Biochemist: Which surface of the target does the binder cover? The target is a DUF600 family protein from Enterobacterales, and the binder is a nanobody, numbered sequentially along its chain.

Target: MSLDDKIYAEIGQLLFNAAPDDAKKIIMDAQLSLDGNCCQFKYNYINDSNDKHWFLPEDGLTDHKLRELLVSLRQFFVENIHSEQPPHWSGCIVTVDVEKMKLNVDFKYED

Starting nanobody: EVQLVESGGGLVQPGGSLRLSCAASGFDFGFFFMSWVRQAPGKGLEWIGRIDSKGTTKYNPSLKSLVTISRDNSKNTLYLQMNSLRAEDTATYYCAKLVLQLEDDDDPMNMTYWGQGTTVTVSS

Structural biologist: It covers the target's helix around Gln13, Phe16 and Asn17, the following loop, and the stretch from Val98 to Asn104, which ends in a strand. All the structures and binding outcomes here are predicted, not measured.

Biochemist: Can changing the binder's leucine 100 to phenylalanine be regarded as beneficial?

Structural biologist: Yes, the predicted benefit is large, and this mutant becomes the incumbent, the design that further changes build on. Leu100, in CDR3, rests against the target's Gly12, Gln13 and Met101. The ring keeps those contacts and also reaches target Phe16 and Val96, probably filling the space between helix and strand more fully.

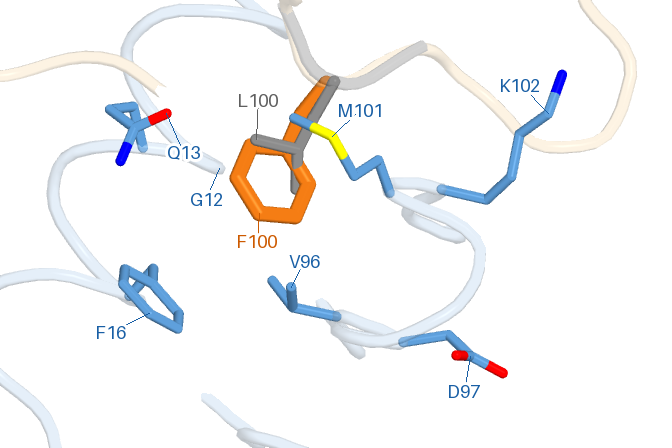
Leucine 100 (gray) to phenylalanine (orange), with target residues in blue, including Gly12, Gln13, Phe16, Val96 and Met101. The close-ups each come from a single predicted structure, whose polar contacts are dashed; the text follows the consensus of the predictions, so the two can differ.

Biochemist: Does aspartate 105 to asparagine enhance affinity over the incumbent?

Structural biologist: No, predicted affinity is comparable, so the incumbent stays. Neither residue holds a steady target contact at this CDR3 position in this comparison, which may be why removing the charge matters little.

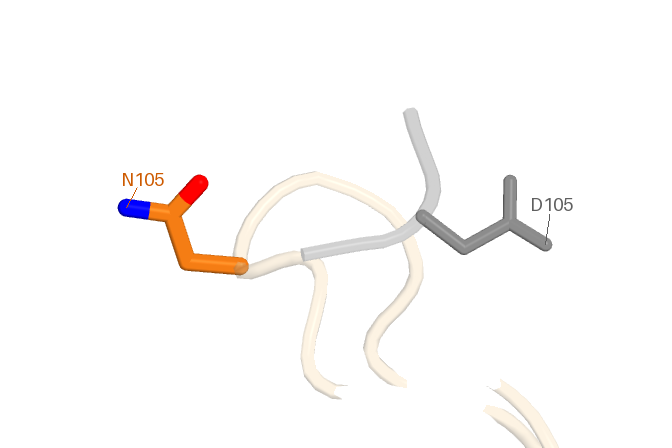
Aspartate 105 to asparagine, with the old binder laid onto the new pose and no target residue close enough to draw.

Biochemist: Is binding lost with lysine 54 to arginine plus lysine 58 to phenylalanine?

Structural biologist: Yes, predicted binding declines sharply, so both CDR2 lysines stay. Lys54 hydrogen-bonds to the target backbone at Phe16 and Ala19 and forms a salt bridge with target Asp21. Arginine keeps that bridge but lets go of the target's Ala19 and Asn17. Phenylalanine at 58 gives up a salt bridge to target Glu99. Either change could be responsible.

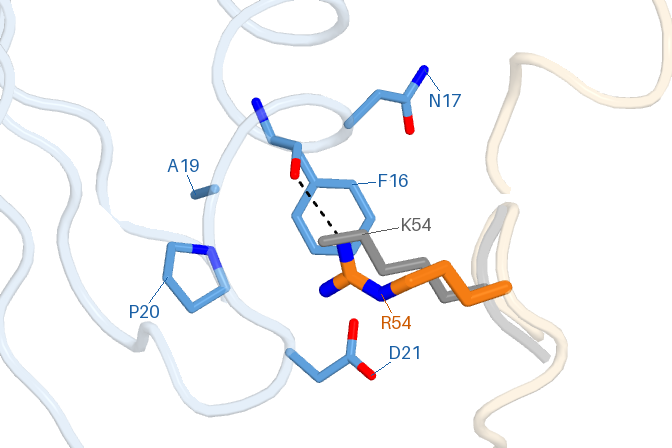
Lysine 54 to arginine, with target Phe16, Asn17, Ala19 and Asp21.

Biochemist: Is glutamate 103 to asparagine expected to enhance or reduce affinity?

Structural biologist: It is expected to do neither, and the incumbent stands. This CDR3 residue bonds to target Leu103 backbone to backbone, which asparagine also does. An added contact with target Lys102 brings no evident advantage.

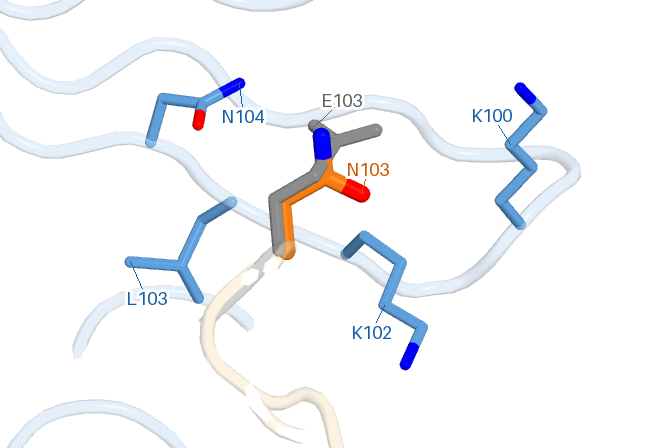
Glutamate 103 to asparagine, with target Lys102, Leu103 and Asn104.

Biochemist: Is arginine 50 to serine, together with glutamine 101 to leucine, beneficial?

Structural biologist: No, the pair is predicted to be highly detrimental and is dropped. Arg50, in CDR2, hydrogen-bonds to the target backbone at Val98 and Glu99 and lies against target Met101; serine seems too short for any of that. In CDR3, leucine preserves the backbone pairing with target Met101 and Leu103 but loses glutamine's hydrogen bond to target Lys102. The two costs cannot be separated.

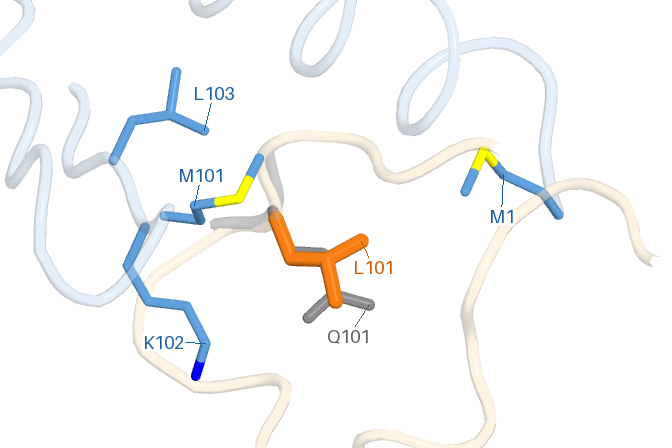
Glutamine 101 to leucine, with target Met1, Met101, Lys102 and Leu103.

Biochemist: Does the lysine 54 to threonine mutant show enhanced affinity?

Structural biologist: No, computed affinity is greatly diminished, and lysine stays. Threonine only grazes target Gln13, losing the salt bridge to target Asp21 and the bonds to the nearby backbone. The binder's Phe31 also loses much of its hold on the helix. Lysine's length and positive tip appear to anchor this side of the interface.

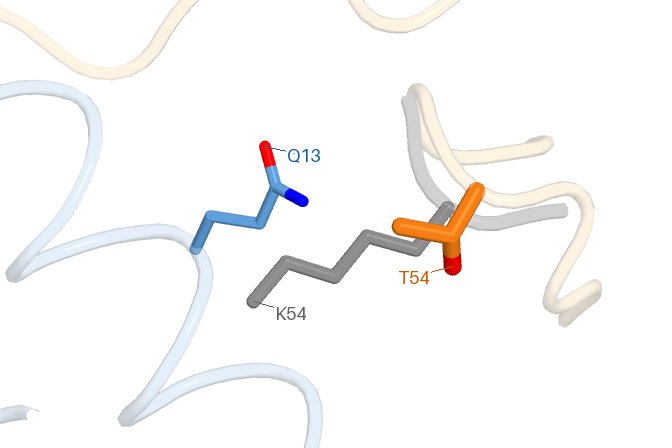
Lysine 54 to threonine, with the old binder laid onto the new pose and target Gln13 drawn.

Biochemist: Is binding lost with serine 53 to glycine and leucine 98 to aspartate?

Structural biologist: Yes, modelled binding falls steeply, and neither is kept. Glycine removes a CDR2 hydrogen bond to target Asn17. Aspartate, in CDR3, still touches target Met101, but puts a charge against a hydrophobic side chain. The binder's Phe31 and Phe33 lose helix contacts too. Both changes are plausible causes.

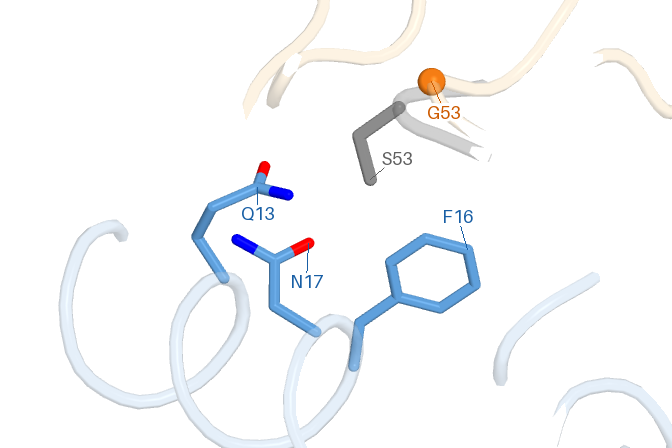
Serine 53 to glycine, with target Gln13, Phe16 and Asn17.

Biochemist: Should phenylalanine 33 to tyrosine raise or lower affinity?

Structural biologist: It is expected to lower it, so phenylalanine remains. Either ring at this CDR1 position sits against target Gln13, Phe16 and Met101, but with tyrosine the binder's Arg50 loses its bond to target Val98. The hydroxyl may crowd a closely fitted patch.

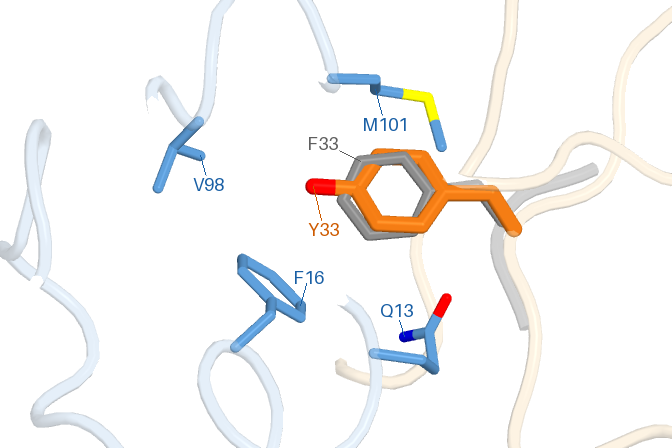
Phenylalanine 33 to tyrosine, with target Gln13, Phe16, Val98 and Met101.

Biochemist: Can aspartate 52 to leucine with glutamate 103 to aspartate be considered beneficial?

Structural biologist: No, it is strongly detrimental in the predictions, and the incumbent holds. Position 52, in CDR2, still meets target Phe16, and 103 keeps its backbone pairing. However, the binder's Arg50 loses its bonds to target Val98 and Glu99, and its Phe31 the bond to target Asn17. Asp52 may help position its neighbours, though this mutant does not isolate it.

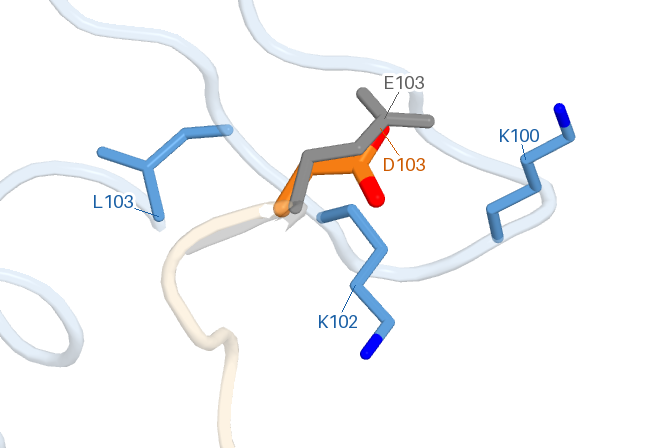
Glutamate 103 to aspartate, with target Lys100, Lys102 and Leu103.

Biochemist: Does phenylalanine 32 to tyrosine improve on the incumbent's affinity?

Structural biologist: Yes, predicted affinity is enhanced, making this the new incumbent. Phe32, in CDR1, contacts only target Gln13. Tyrosine keeps that contact, and both leans on target Glu10 and hydrogen-bonds to it. The carboxylate is a natural partner for a hydroxyl, which likely explains the gain.

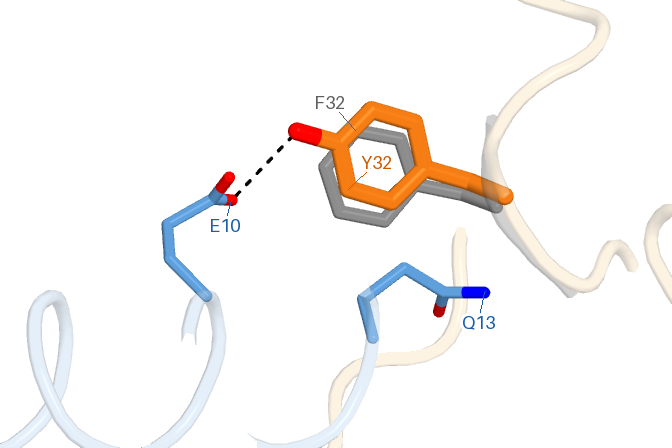
Phenylalanine 32 to tyrosine, with target Glu10 and Gln13.

Biochemist: Is binding lost with aspartate 105 to serine?

Structural biologist: No, it is predicted to be preserved, and the incumbent is unchanged. Here the backbone of Asp105 hydrogen-bonds to target Lys102, whereas serine only brushes that residue. The bond appears to contribute little.

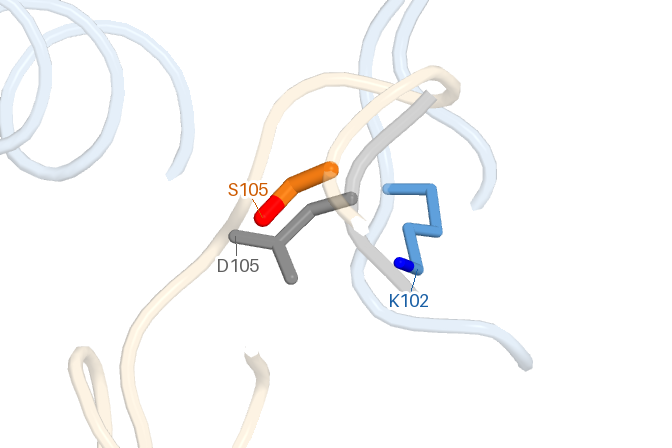
Aspartate 105 to serine, with target Lys102.

Biochemist: Is aspartate 105 to serine plus threonine 112 to aspartate expected to enhance or reduce affinity?

Structural biologist: It is expected to enhance it, and both changes enter the incumbent. Ser105 keeps the backbone bond to target Lys102, and the binder's Val99 gains contact with target Ala9. Since serine alone is neutral, the gain seems to come from Asp112 or the combination. Yet position 112, in CDR3, only skims target Met1 before and after, so its contacts do not explain why.

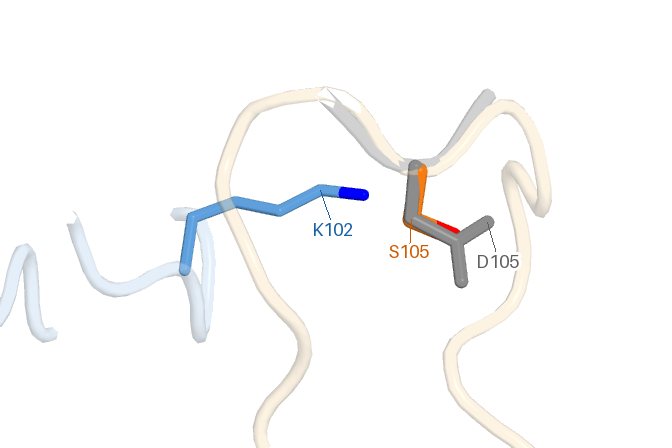
Aspartate 105 to serine in the double mutant, with target Lys102.

Biochemist: Does glutamate 103 to serine benefit engagement of the target?

Structural biologist: No, it is predicted to be inconsequential and is not kept. The backbone bond to target Leu103 survives, suggesting that glutamate's length and charge are dispensable.

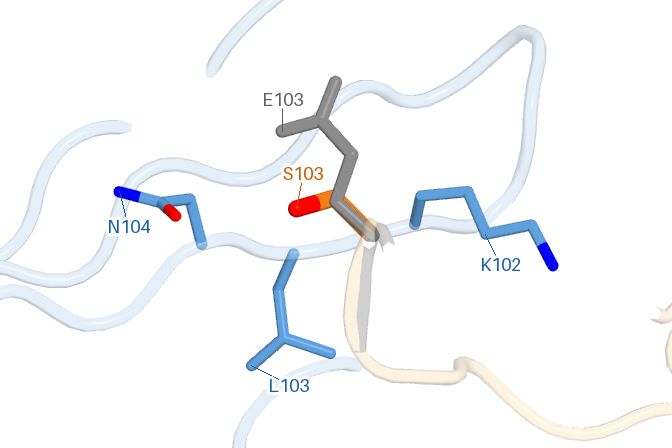
Glutamate 103 to serine, with target Lys102, Leu103 and Asn104.

Biochemist: Does the leucine 98 to phenylalanine mutant show enhanced affinity?

Structural biologist: No, modelled affinity is diminished, so leucine stays. The ring still meets target Met101, but the binder's Arg50 loses its bond to target Val98, and its Val99 leaves target Ala9. The extra bulk probably displaces neighbours.

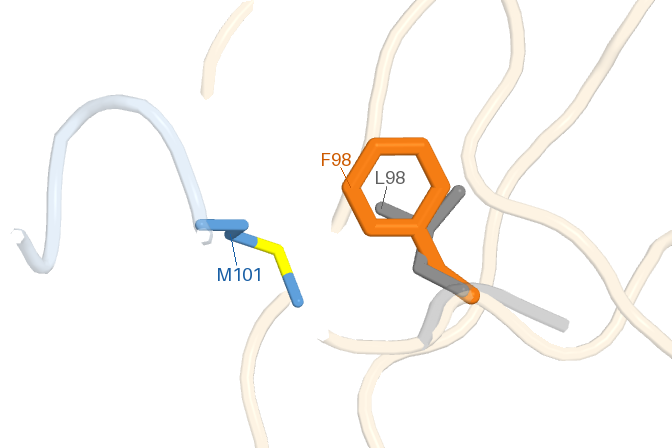
Leucine 98 to phenylalanine, with target Met101.

Biochemist: Does binding suffer with glutamate 103 to glycine?

Structural biologist: No, predicted binding is preserved, and the incumbent remains. Even without a side chain, the residue pairs with target Leu103. As with asparagine and serine, the backbone seems to do the work.

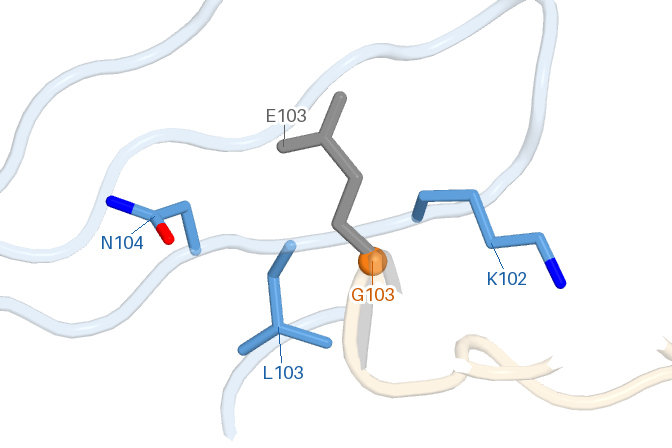
Glutamate 103 to glycine, with target Lys102, Leu103 and Asn104.

Biochemist: Is phenylalanine 100 to leucine expected to enhance or reduce affinity?

Structural biologist: It is expected to reduce it, so phenylalanine stays. Leucine retains the target's Gly12, Gln13 and Met101 but falls short of its Phe16 and Val96, and the binder's Val99 loses target Ala9. This again suggests that the ring fills the site better.

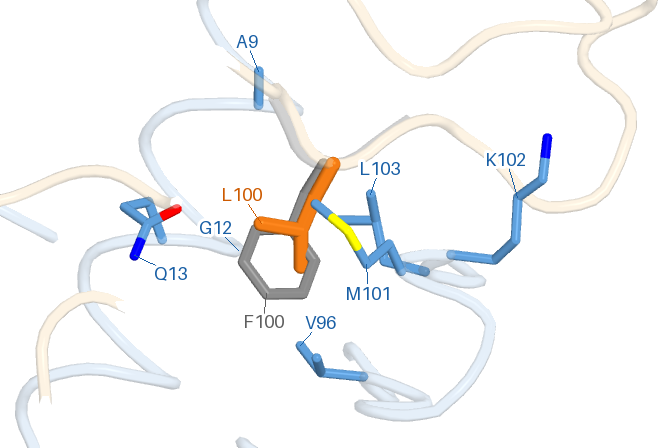
Phenylalanine 100 to leucine, with target Ala9, Gly12, Gln13, Val96 and Met101.

Biochemist: Which design ranks best overall?

Structural biologist: The one combining phenylalanine 32 to tyrosine, leucine 100 to phenylalanine, aspartate 105 to serine and threonine 112 to aspartate. It is predicted to bind far better than the start, with a confidently modelled interface.

Its sequence: EVQLVESGGGLVQPGGSLRLSCAASGFDFGFYFMSWVRQAPGKGLEWIGRIDSKGTTKYNPSLKSLVTISRDNSKNTLYLQMNSLRAEDTATYYCAKLVFQLEDSDDPMNMDYWGQGTTVTVSS

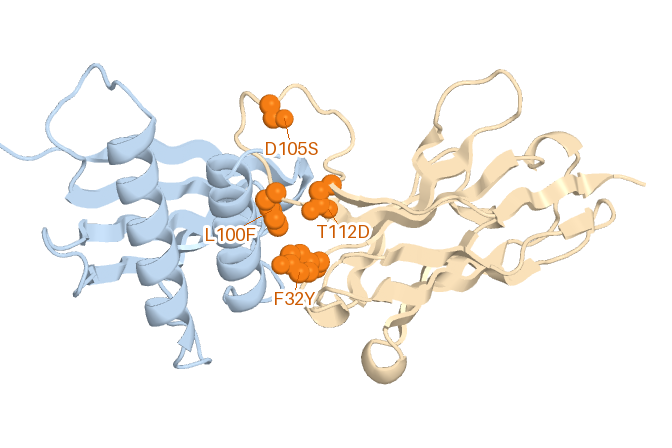
The whole final complex, with the target pale blue, the binder pale orange and the side chains that differ from the start as orange spheres.

Biochemist: What does this target want from a binder?

Structural biologist: The predictions favor a fitted hydrophobic centre over the target's Phe16, Val96 and Met101, made from the binder's Phe100, Phe33 and Leu98. They disfavor shrinking 100 to leucine, enlarging 98 to phenylalanine or adding a hydroxyl at 33.

Around that centre they favor matched polar groups: a tyrosine at 32 for target Glu10, and a long, positive lysine at 54 for target Asp21 and the adjacent backbone. The binder's Arg50, Asp52, Ser53, Lys58 and Gln101 are best retained, and a charge at 98 avoided, although that evidence comes only from paired changes, as does the support for Asp112.

Along the target's strand, they favor keeping the backbone pairing from binder positions 101 and 103, while the side chains at 103 and 105 seem to matter little on their own.